# Side-chain requirements of a minibinder against a GON domain-containing protein

The binder covered a surface of the GON domain-containing protein that was rich in arginine and lysine, extending from helical segments across an exposed loop to a stretch of glycines and prolines. All structures and binding outcomes described here were computed predictions, and none was measured experimentally.

Target sequence: MANKQDLIGYCGLYCGDCVGHTETVANLTRDLRKELRRHRFDKMAEMMAKVPYFKEFENYDKCYSLLGTMVKLRCKRACRGNGGPPNCKIRSCSRKKKLDSCWQCENFSTCENLKFLETNHGVAHLKNLRKLKRHGPAAFVKGKKLWYEAK

Starting minibinder, 90 residues: GHMTEADFALFDEVAAILRAENTPEFNALADTLIKIKNEIEPTQKEDPDGSDLDSMQIIWDLQFIREQSVERFGKDSEASQKALAIILAF

In silico complex, binder last:
Amino acid sequence: MANKQDLIGYCGLYCGDCVGHTETVANLTRDLRKELRRHRFDKMAEMMAKVPYFKEFENYDKCYSLLGTMVKLRCKRACRGNGGPPNCKIRSCSRKKKLDSCWQCENFSTCENLKFLETNHGVAHLKNLRKLKRHGPAAFVKGKKLWYEAK
Amino acid sequence: GHMTEADFALFDEVAAILRAENTPEFNALADTLIKIKNEIEPTQKEDPDGSDLDSMQIIWDLQFIREQSVERFGKDSEASQKALAIILAF
Repeated sequence: MANKQDLIGYCGLYCGDCVGHTETVANLTRDLRKELRRHRFDKMAEMMAKVPYFKEFENYDKCYSLLGTMVKLRCKRACRGNGGPPNCKIRSCSRKKKLDSCWQCENFSTCENLKFLETNHGVAHLKNLRKLKRHGPAAFVKGKKLWYEAK
Repeated sequence: GHMTEADFALFDEVAAILRAENTPEFNALADTLIKIKNEIEPTQKEDPDGSDLDSMQIIWDLQFIREQSVERFGKDSEASQKALAIILAF
């Protein structure tokens, strides 16, 4: 992705900060799983779980499976490339209104479509949208961007 | 996970049910499903962790196909149950 402005989500979140688009967790868990396989941790965990201090190794199979799920956290397209939920109401609304992103909507600060983001992002998306409105996309990508911000 | 030959056969079976509806919308869902199969199947042996796959998009597209199958055929239908099996195997 050559233009960082293309990483600005319709909601104000920045895909350059997203664990899915950066693939950082996916790559770390992939590499960890490779080492676990190379050293036969499946065999070692069975033996180590018999020692009281290492009893947590009895959970190895579930841990390995969970890491495998984390390997799947890869969003290569990003929001503007039609990545993410195909029925995202935020993206579809912005596109219907022919907006670059929600910062160009006069009602973004009170928008009901943005409220579900509060669970995982607090008010970060709203603060980012205000930054976008105040400074524009070029300045926004160079500045501090928020992924989570408590109310 | 690692999909088995039986898991990959589910893609063809669900696609056939979707194509039997013979609408542009359901033909597009079947095409998407086969495209996903063709992305996963050739690379699974050589890239068992799927690093080159757009895996979140695959998951979301499979979920959408299941949702449309549930809406059209019901939650307990062959198409819906096999679509869920594909999701859980991936």

In the starting model, binder loop residues D49, S51 and D54 met target R30, R37, K76 and R77. In the binder's third helix, S55 and M56 hydrogen-bonded backbone to backbone with target R74, Q57 lay against target R77, and W60 and F64 covered target G84 to P86. The binder's terminal F90 rested on target K72. Each mutant was made from and compared with the reference, the best design at that point, which was initially this starting design.

## D49->A and F64->M

According to the prediction, the mutant carrying D49->A and F64->M bound far worse than the reference. Alanine gave up the loop aspartate's salt bridge to target R37 and lay against R33, while methionine lost the ring's contact with target P86. Binder S51 also lost its hydrogen bonds, and new salt bridges from binder D47 and D52 apparently did not compensate. Neither edit could be blamed alone.

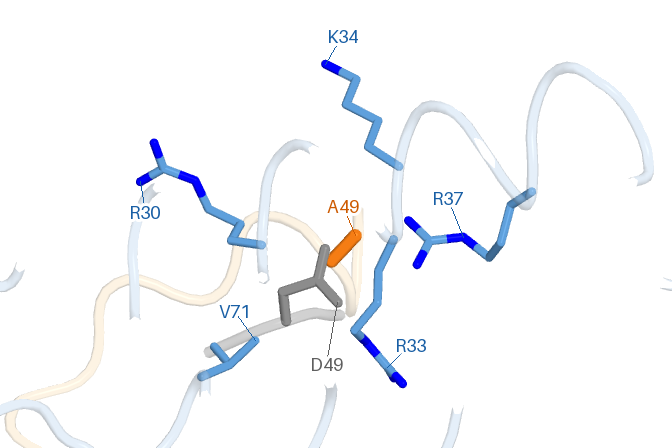
D49->A beside target R30, R33 and R37, with the old side chain in gray, the new one in orange and target residues in blue. In every panel, a dashed line is a polar contact in that particular model; the text follows the consensus of the predictions, so the two can differ.

## L53->F

With L53->F, predicted binding stayed about level, and the reference was kept. Both side chains at this loop position only grazed target R74 and K76, so the ring probably had little to engage. Nearby, target R77 exchanged a salt bridge with binder D54 for a hydrogen bond with binder Q57.

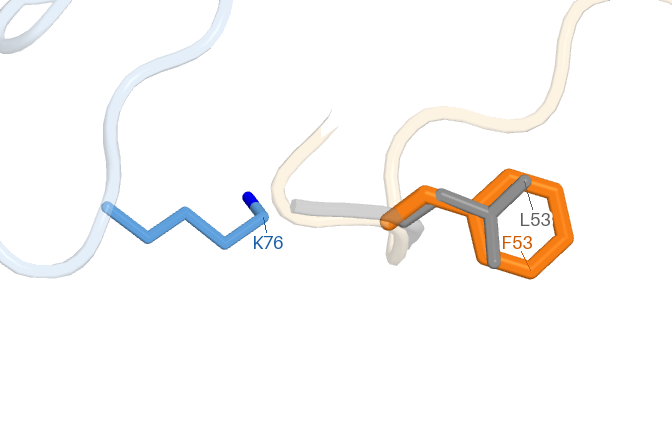
L53->F near target K76.

## M56->D and I59->Y

The computed outcome for M56->D with I59->Y was a large loss of binding relative to the reference. In the third helix, M56 had nestled against target L73, R74 and C75, whereas I59 had scarcely reached target K72. The mutant could not be placed reliably on the target. A charge replacing closely packed methionine was a plausible cause, although the tyrosine may have contributed.

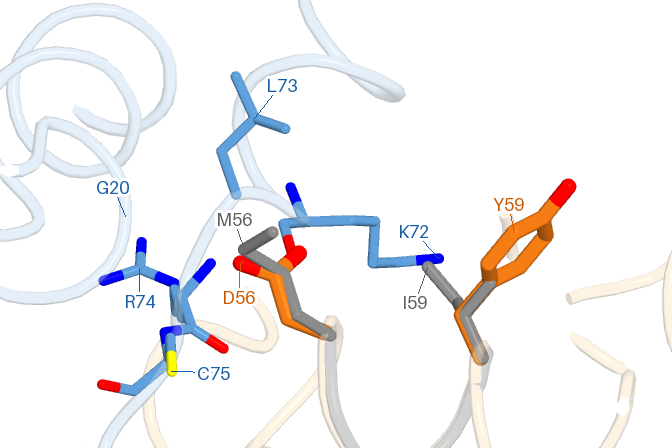
M56->D and I59->Y overlaid on the earlier design's pose, near target K72 to C75.

## E25->D, S51->E and S55->D

Incorporating E25->D, S51->E and S55->D was predicted to reduce affinity sharply. E25, in the binder's second helix, had made no lasting target contact, but S51 had hydrogen-bonded to target R30 and S55 to the backbone of target K72. No dependable binding arrangement emerged, which suggested that a basic surface did not welcome added acids at every position.

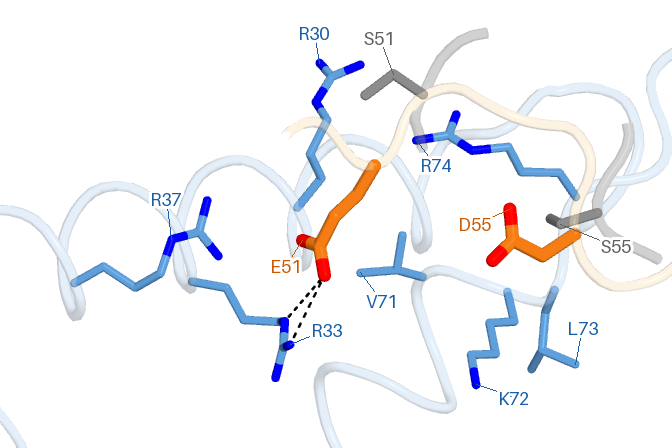
S51->E and S55->D with target R30, K72 and R74.

## L53->Y and F90->R

The mutant with L53->Y and F90->R was modelled as binding much more weakly than the reference. L53 had been peripheral, whereas F90 had held target K72 through packing and a backbone hydrogen bond. Arginine might have been repelled by that lysine, but the mutant's placement was too uncertain to show this.

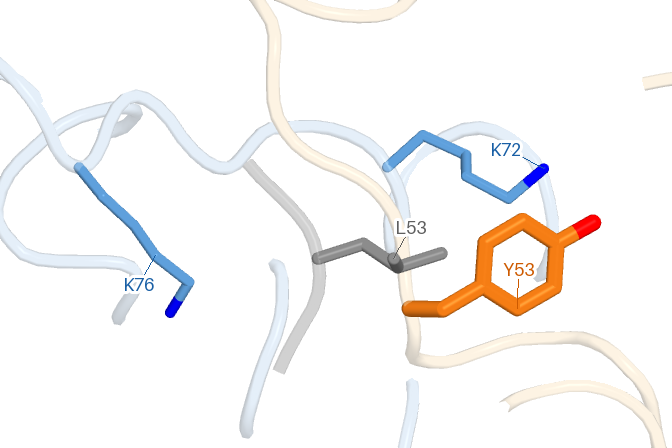
L53->Y superimposed on the earlier design's pose, with target K72 and K76.

## S51->E, D52->N and S55->N

With S51->E, D52->N and S55->N, predicted binding fell steeply. Binder E51 replaced a hydrogen bond to target R30 with a salt bridge, and N52 remained at the fringe of target K76. Binder N55 kept its backbone link to target R74 but lost serine's hydrogen bond to the K72 backbone. These modest changes did not explain so large a decline.

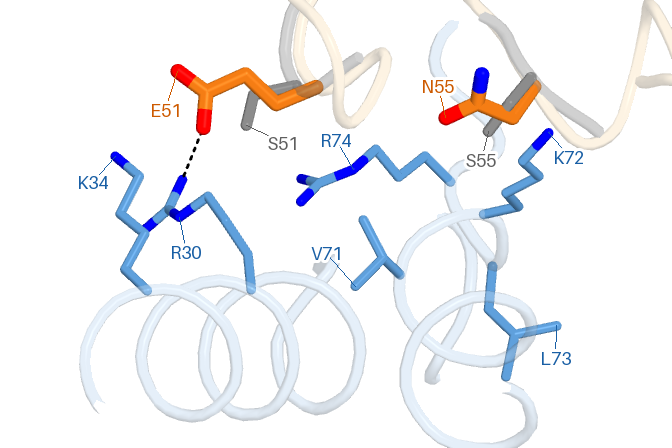
S51->E and S55->N beside target R30, K72 and R74.

## W60->M and F90->K

Against the reference, the predicted result of W60->M with F90->K was a heavy loss of binding. Two aromatic contacts were removed together, the tryptophan on target G84 and P85 and the phenylalanine on target K72, and no convincing complex was obtained. Either losing a flat packing face or bringing two lysines together could have been responsible.

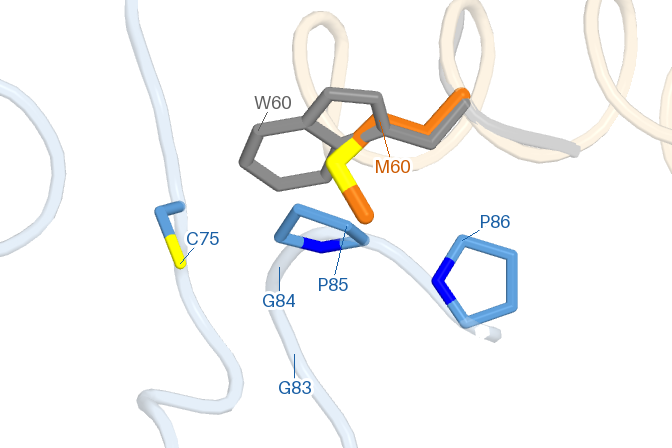
W60->M laid over the earlier design's pose, near target G84, P85 and P86.

## Q57->T and F90->Y

Introducing Q57->T and F90->Y raised predicted affinity, and this mutant became the reference. Threonine retained glutamine's contact with target R77 and added a hydrogen bond to the backbone of target G84, while binder D54 gained packing and a backbone-directed hydrogen bond at R77. Tyrosine preserved phenylalanine's contacts with target K72. A short hydroxyl-bearing side chain seemed suited to the exposed glycine backbone, although the two edits were not separated.

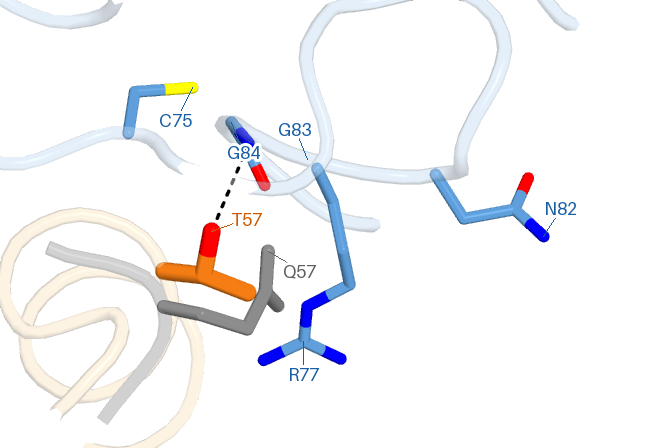
Q57->T among target R77, G83 and G84.

## S51->W, I59->W and W60->L

According to the prediction, the combination of S51->W, I59->W and W60->L bound worse than the new reference. Binder W51 lay on target V71 and K72 and bonded through its backbone to R74, abandoning serine's bonds to R30 and K76. Binder W59 found no stable partner, while L60 still covered target G84 and P85. The rearranged loop or leucine's smaller surface may have accounted for the decline.

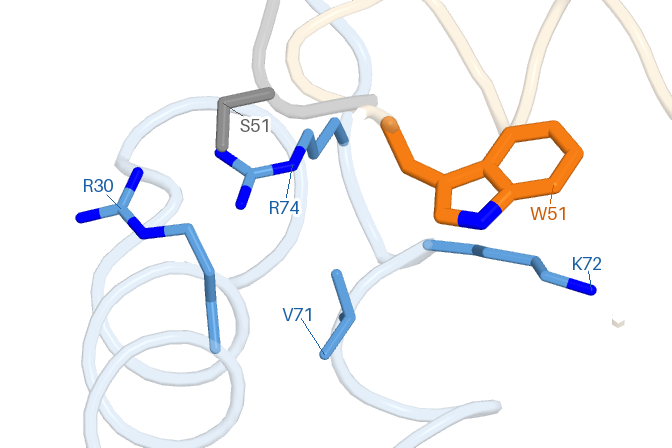
S51->W with target R30, V71, K72 and R74.

## S55->Y

With S55->Y alone, computed binding dropped greatly. Serine had sat at the start of the third helix, where the binder's backbone met that of target R74. The mutant had no well-defined bound position, possibly because an aromatic ring could not fit where the chains approached so closely.

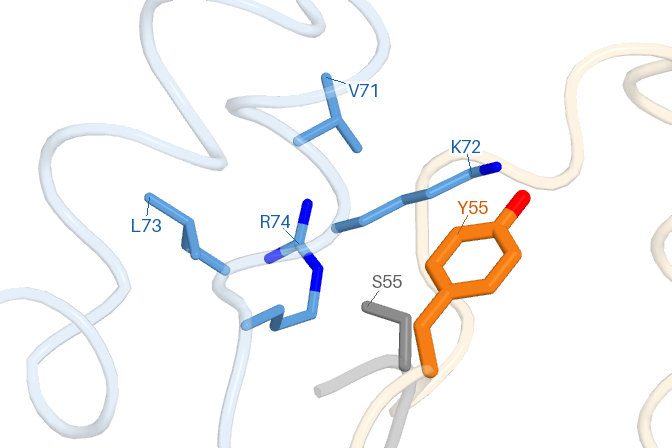
S55->Y beside target V71 to R74.

## D49->W, D54->W and T57->L

The modelled outcome for D49->W, D54->W and T57->L was a large loss of binding. These edits removed the side chains that had formed salt bridges with target R37 and R77 and a hydrogen bond with target G84. The complex was too uncertain to interpret, but bulky hydrophobic groups were presumably poor partners for these polar sites.

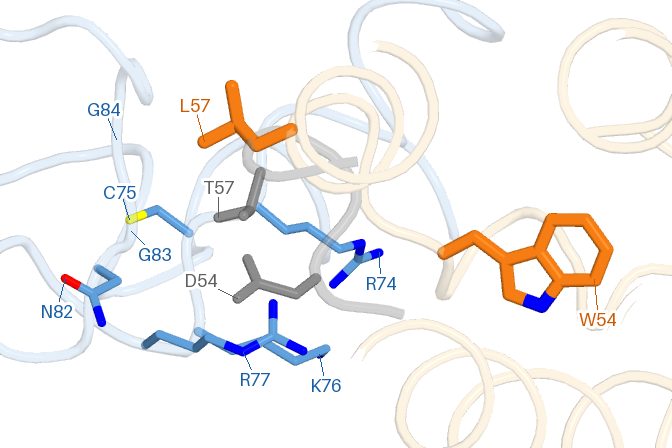
T57->L and D54->W near target K76, R77 and G84.

## S55->D

Incorporating S55->D by itself was predicted to weaken affinity severely. Serine's contacts with target K72 and R74 gave way to an unresolved binding arrangement, as in the earlier triple mutant containing this edit. Aspartate is larger and costly to strip of water, and it probably sat poorly against backbone carbonyls despite the basic side chains nearby.

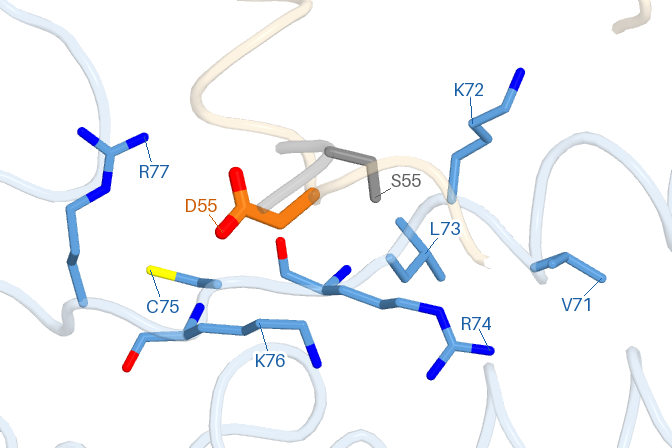
S55->D overlaid on the earlier design's pose, beside target K72, L73 and R74.

## Y90->D

The Y90->D mutant was predicted to bind less well than the reference. The terminal residue kept its backbone hydrogen bond to target K72 but no longer lay against it, and binder S55 lost its hydrogen bond to the same residue. The lysine's hydrocarbon stem appeared to favor a ring, even over an opposite charge.

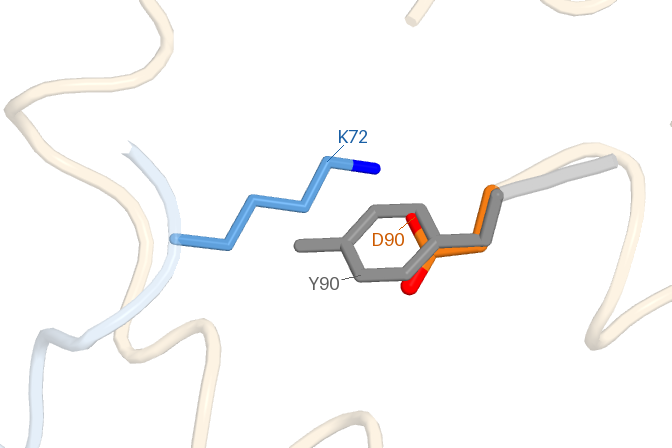
Y90->D next to target K72.

## S55->D and W60->F

For S55->D with W60->F, predicted binding went down sharply, and the binder could not be positioned with confidence. Phenylalanine offered target G84 and P85 a smaller ring than tryptophan had. Because S55->D had already caused a large loss alone, the effect of that smaller ring remained unknown.

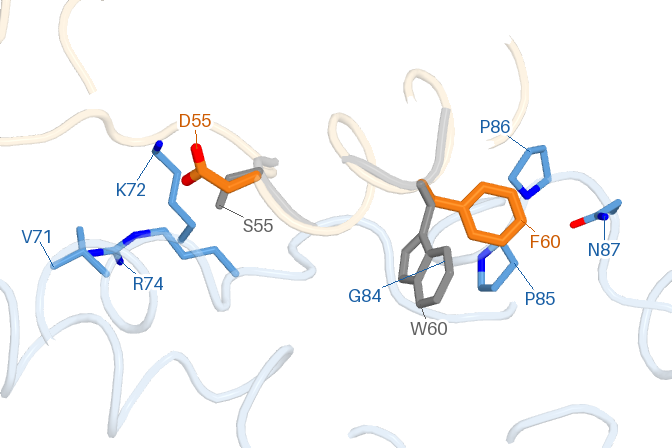
W60->F and S55->D superimposed on the earlier design's pose, with target K72, R74, G84 and P85.

## D54->Q

Relative to the reference, the computed result of D54->Q was a large loss of binding. Glutamine still lay along target C75, K76 and R77 and bonded to the K76 backbone. However, it lost both the salt bridge to R77 and the hydrogen bond to its backbone, and binder T57 also ceased to touch R77. Aspartate's charge and short reach together seemed to organize this part of the loop.

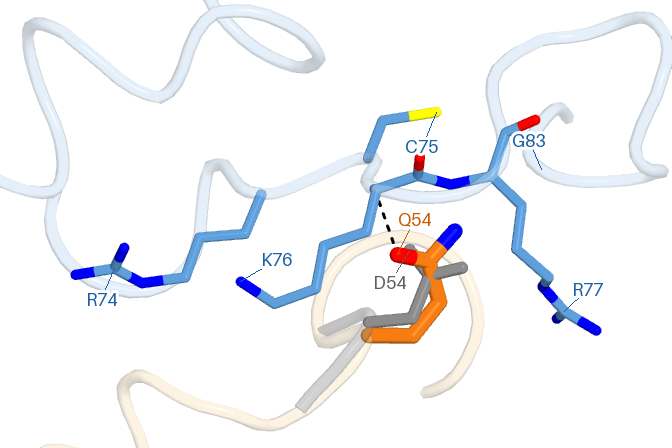
D54->Q alongside target C75, K76 and R77.

## D61->N

Introducing D61->N increased predicted affinity, and the edit was carried into the reference. Aspartate in the third helix had only brushed target P86, whereas asparagine settled against it, plausibly because a neutral amide was easier to accommodate beside a nonpolar ring. Elsewhere, binder E39 gained a salt bridge to target R77. Binder S55 lost its hydrogen bond to the target's K72 backbone, which suggested that this bond was not itself essential.

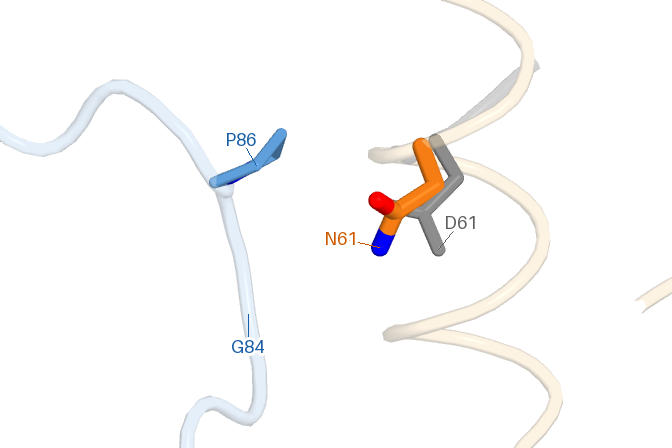
D61->N near target G84 and P86.

## G1->D, D52->Q and S55->E

According to the prediction, the mutant with G1->D, D52->Q and S55->E bound worse than the reference. Binder positions 1 and 52 made little or no contact before or after, and E55 kept serine's contacts with target K72 and R74. The losses lay elsewhere, in binder S51's hydrogen bond to target R30 and binder Y90's packing on target K72. Crowding by glutamate was one possible cause, but was not isolated.

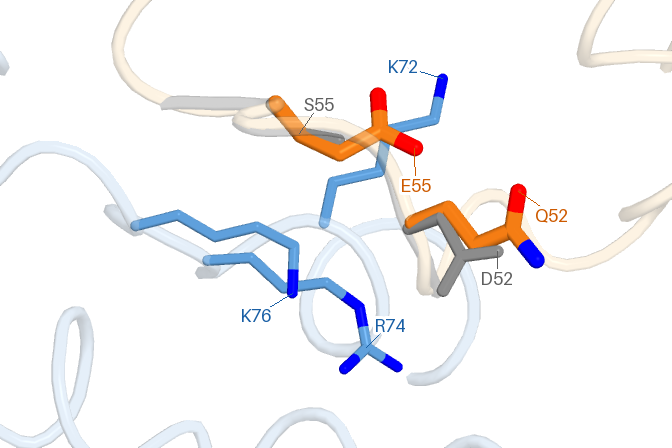
S55->E and D52->Q with target K72, R74 and K76.

## D7->E, G50->M and R66->Y

With D7->E, G50->M and R66->Y, predicted binding went up, and all three edits were retained. Binder positions 7 and 66, in the first and third helices, had no persistent target contact in either form. In the loop, glycine had hardly touched target R74, whereas methionine lay against target R30. Binder D47 and D49 gained salt bridges to target R37 and R33, respectively, while D49 released target R30 and K34, and binder S51 lost its bond to R30. Methionine packing along the arginine was a plausible source of the gain, although no mutant tested it alone.

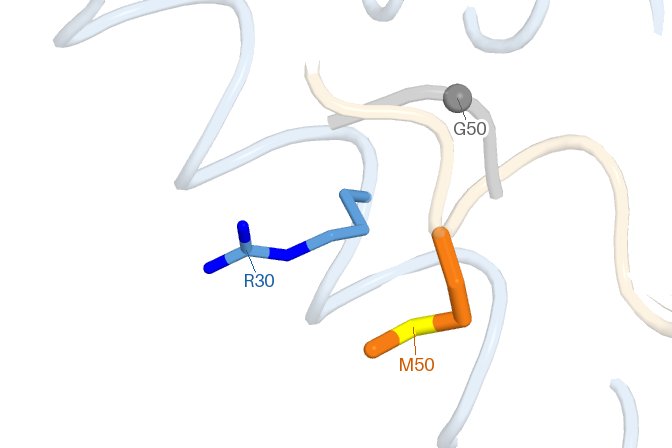
G50->M beside target R30, with the old binder laid onto the new pose.

## The design with D7->E, G50->M, Q57->T, D61->N, R66->Y and F90->Y

The best design overall combined these six edits and was predicted to bind far better than the starting design, with a confidently modelled interface.

Final sequence: GHMTEAEFALFDEVAAILRAENTPEFNALADTLIKIKNEIEPTQKEDPDMSDLDSMTIIWNLQFIYEQSVERFGKDSEASQKALAIILAY

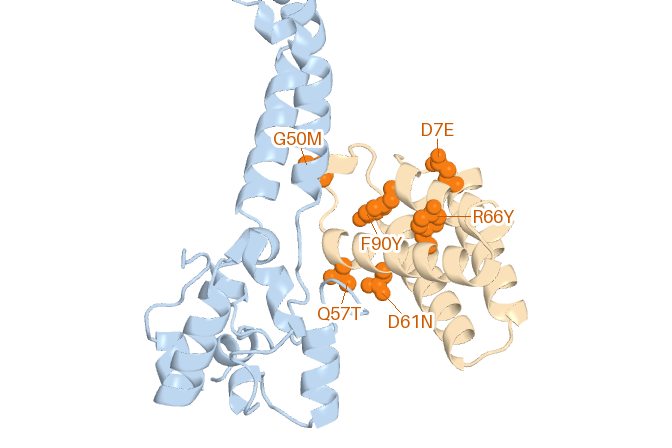
The whole final complex, with the target in pale blue, the binder in pale orange and side chains that differ from the start as orange spheres.

The predictions favored a binder whose loop and third helix followed the target closely from K72 to N87. The clearest preferences, each supported by single edits, were for aspartate at binder position 54 to engage target R77, a small serine at 55 where the backbones met, neutral asparagine at 61 beside target P86, and an aromatic ring at 90 against target K72.

Combined edits gave less direct support to other binder positions. They favored methionine at 56 against target L73 to C75, threonine at 57 for the target's G84 backbone, and aromatic residues at 60 and 64 over the glycine and proline stretch. Facing the target's helical arginines, they favored aspartate at 49 and methionine at 50.

The changes to avoid, on these predictions, were enlarging or charging position 55, replacing the salt-bridging aspartates, and putting a charge at 56 or 90. Although the target surface was basic, acidic side chains were favored only at particular sites, and elsewhere the models preferred close packing and hydrogen bonds to exposed backbone.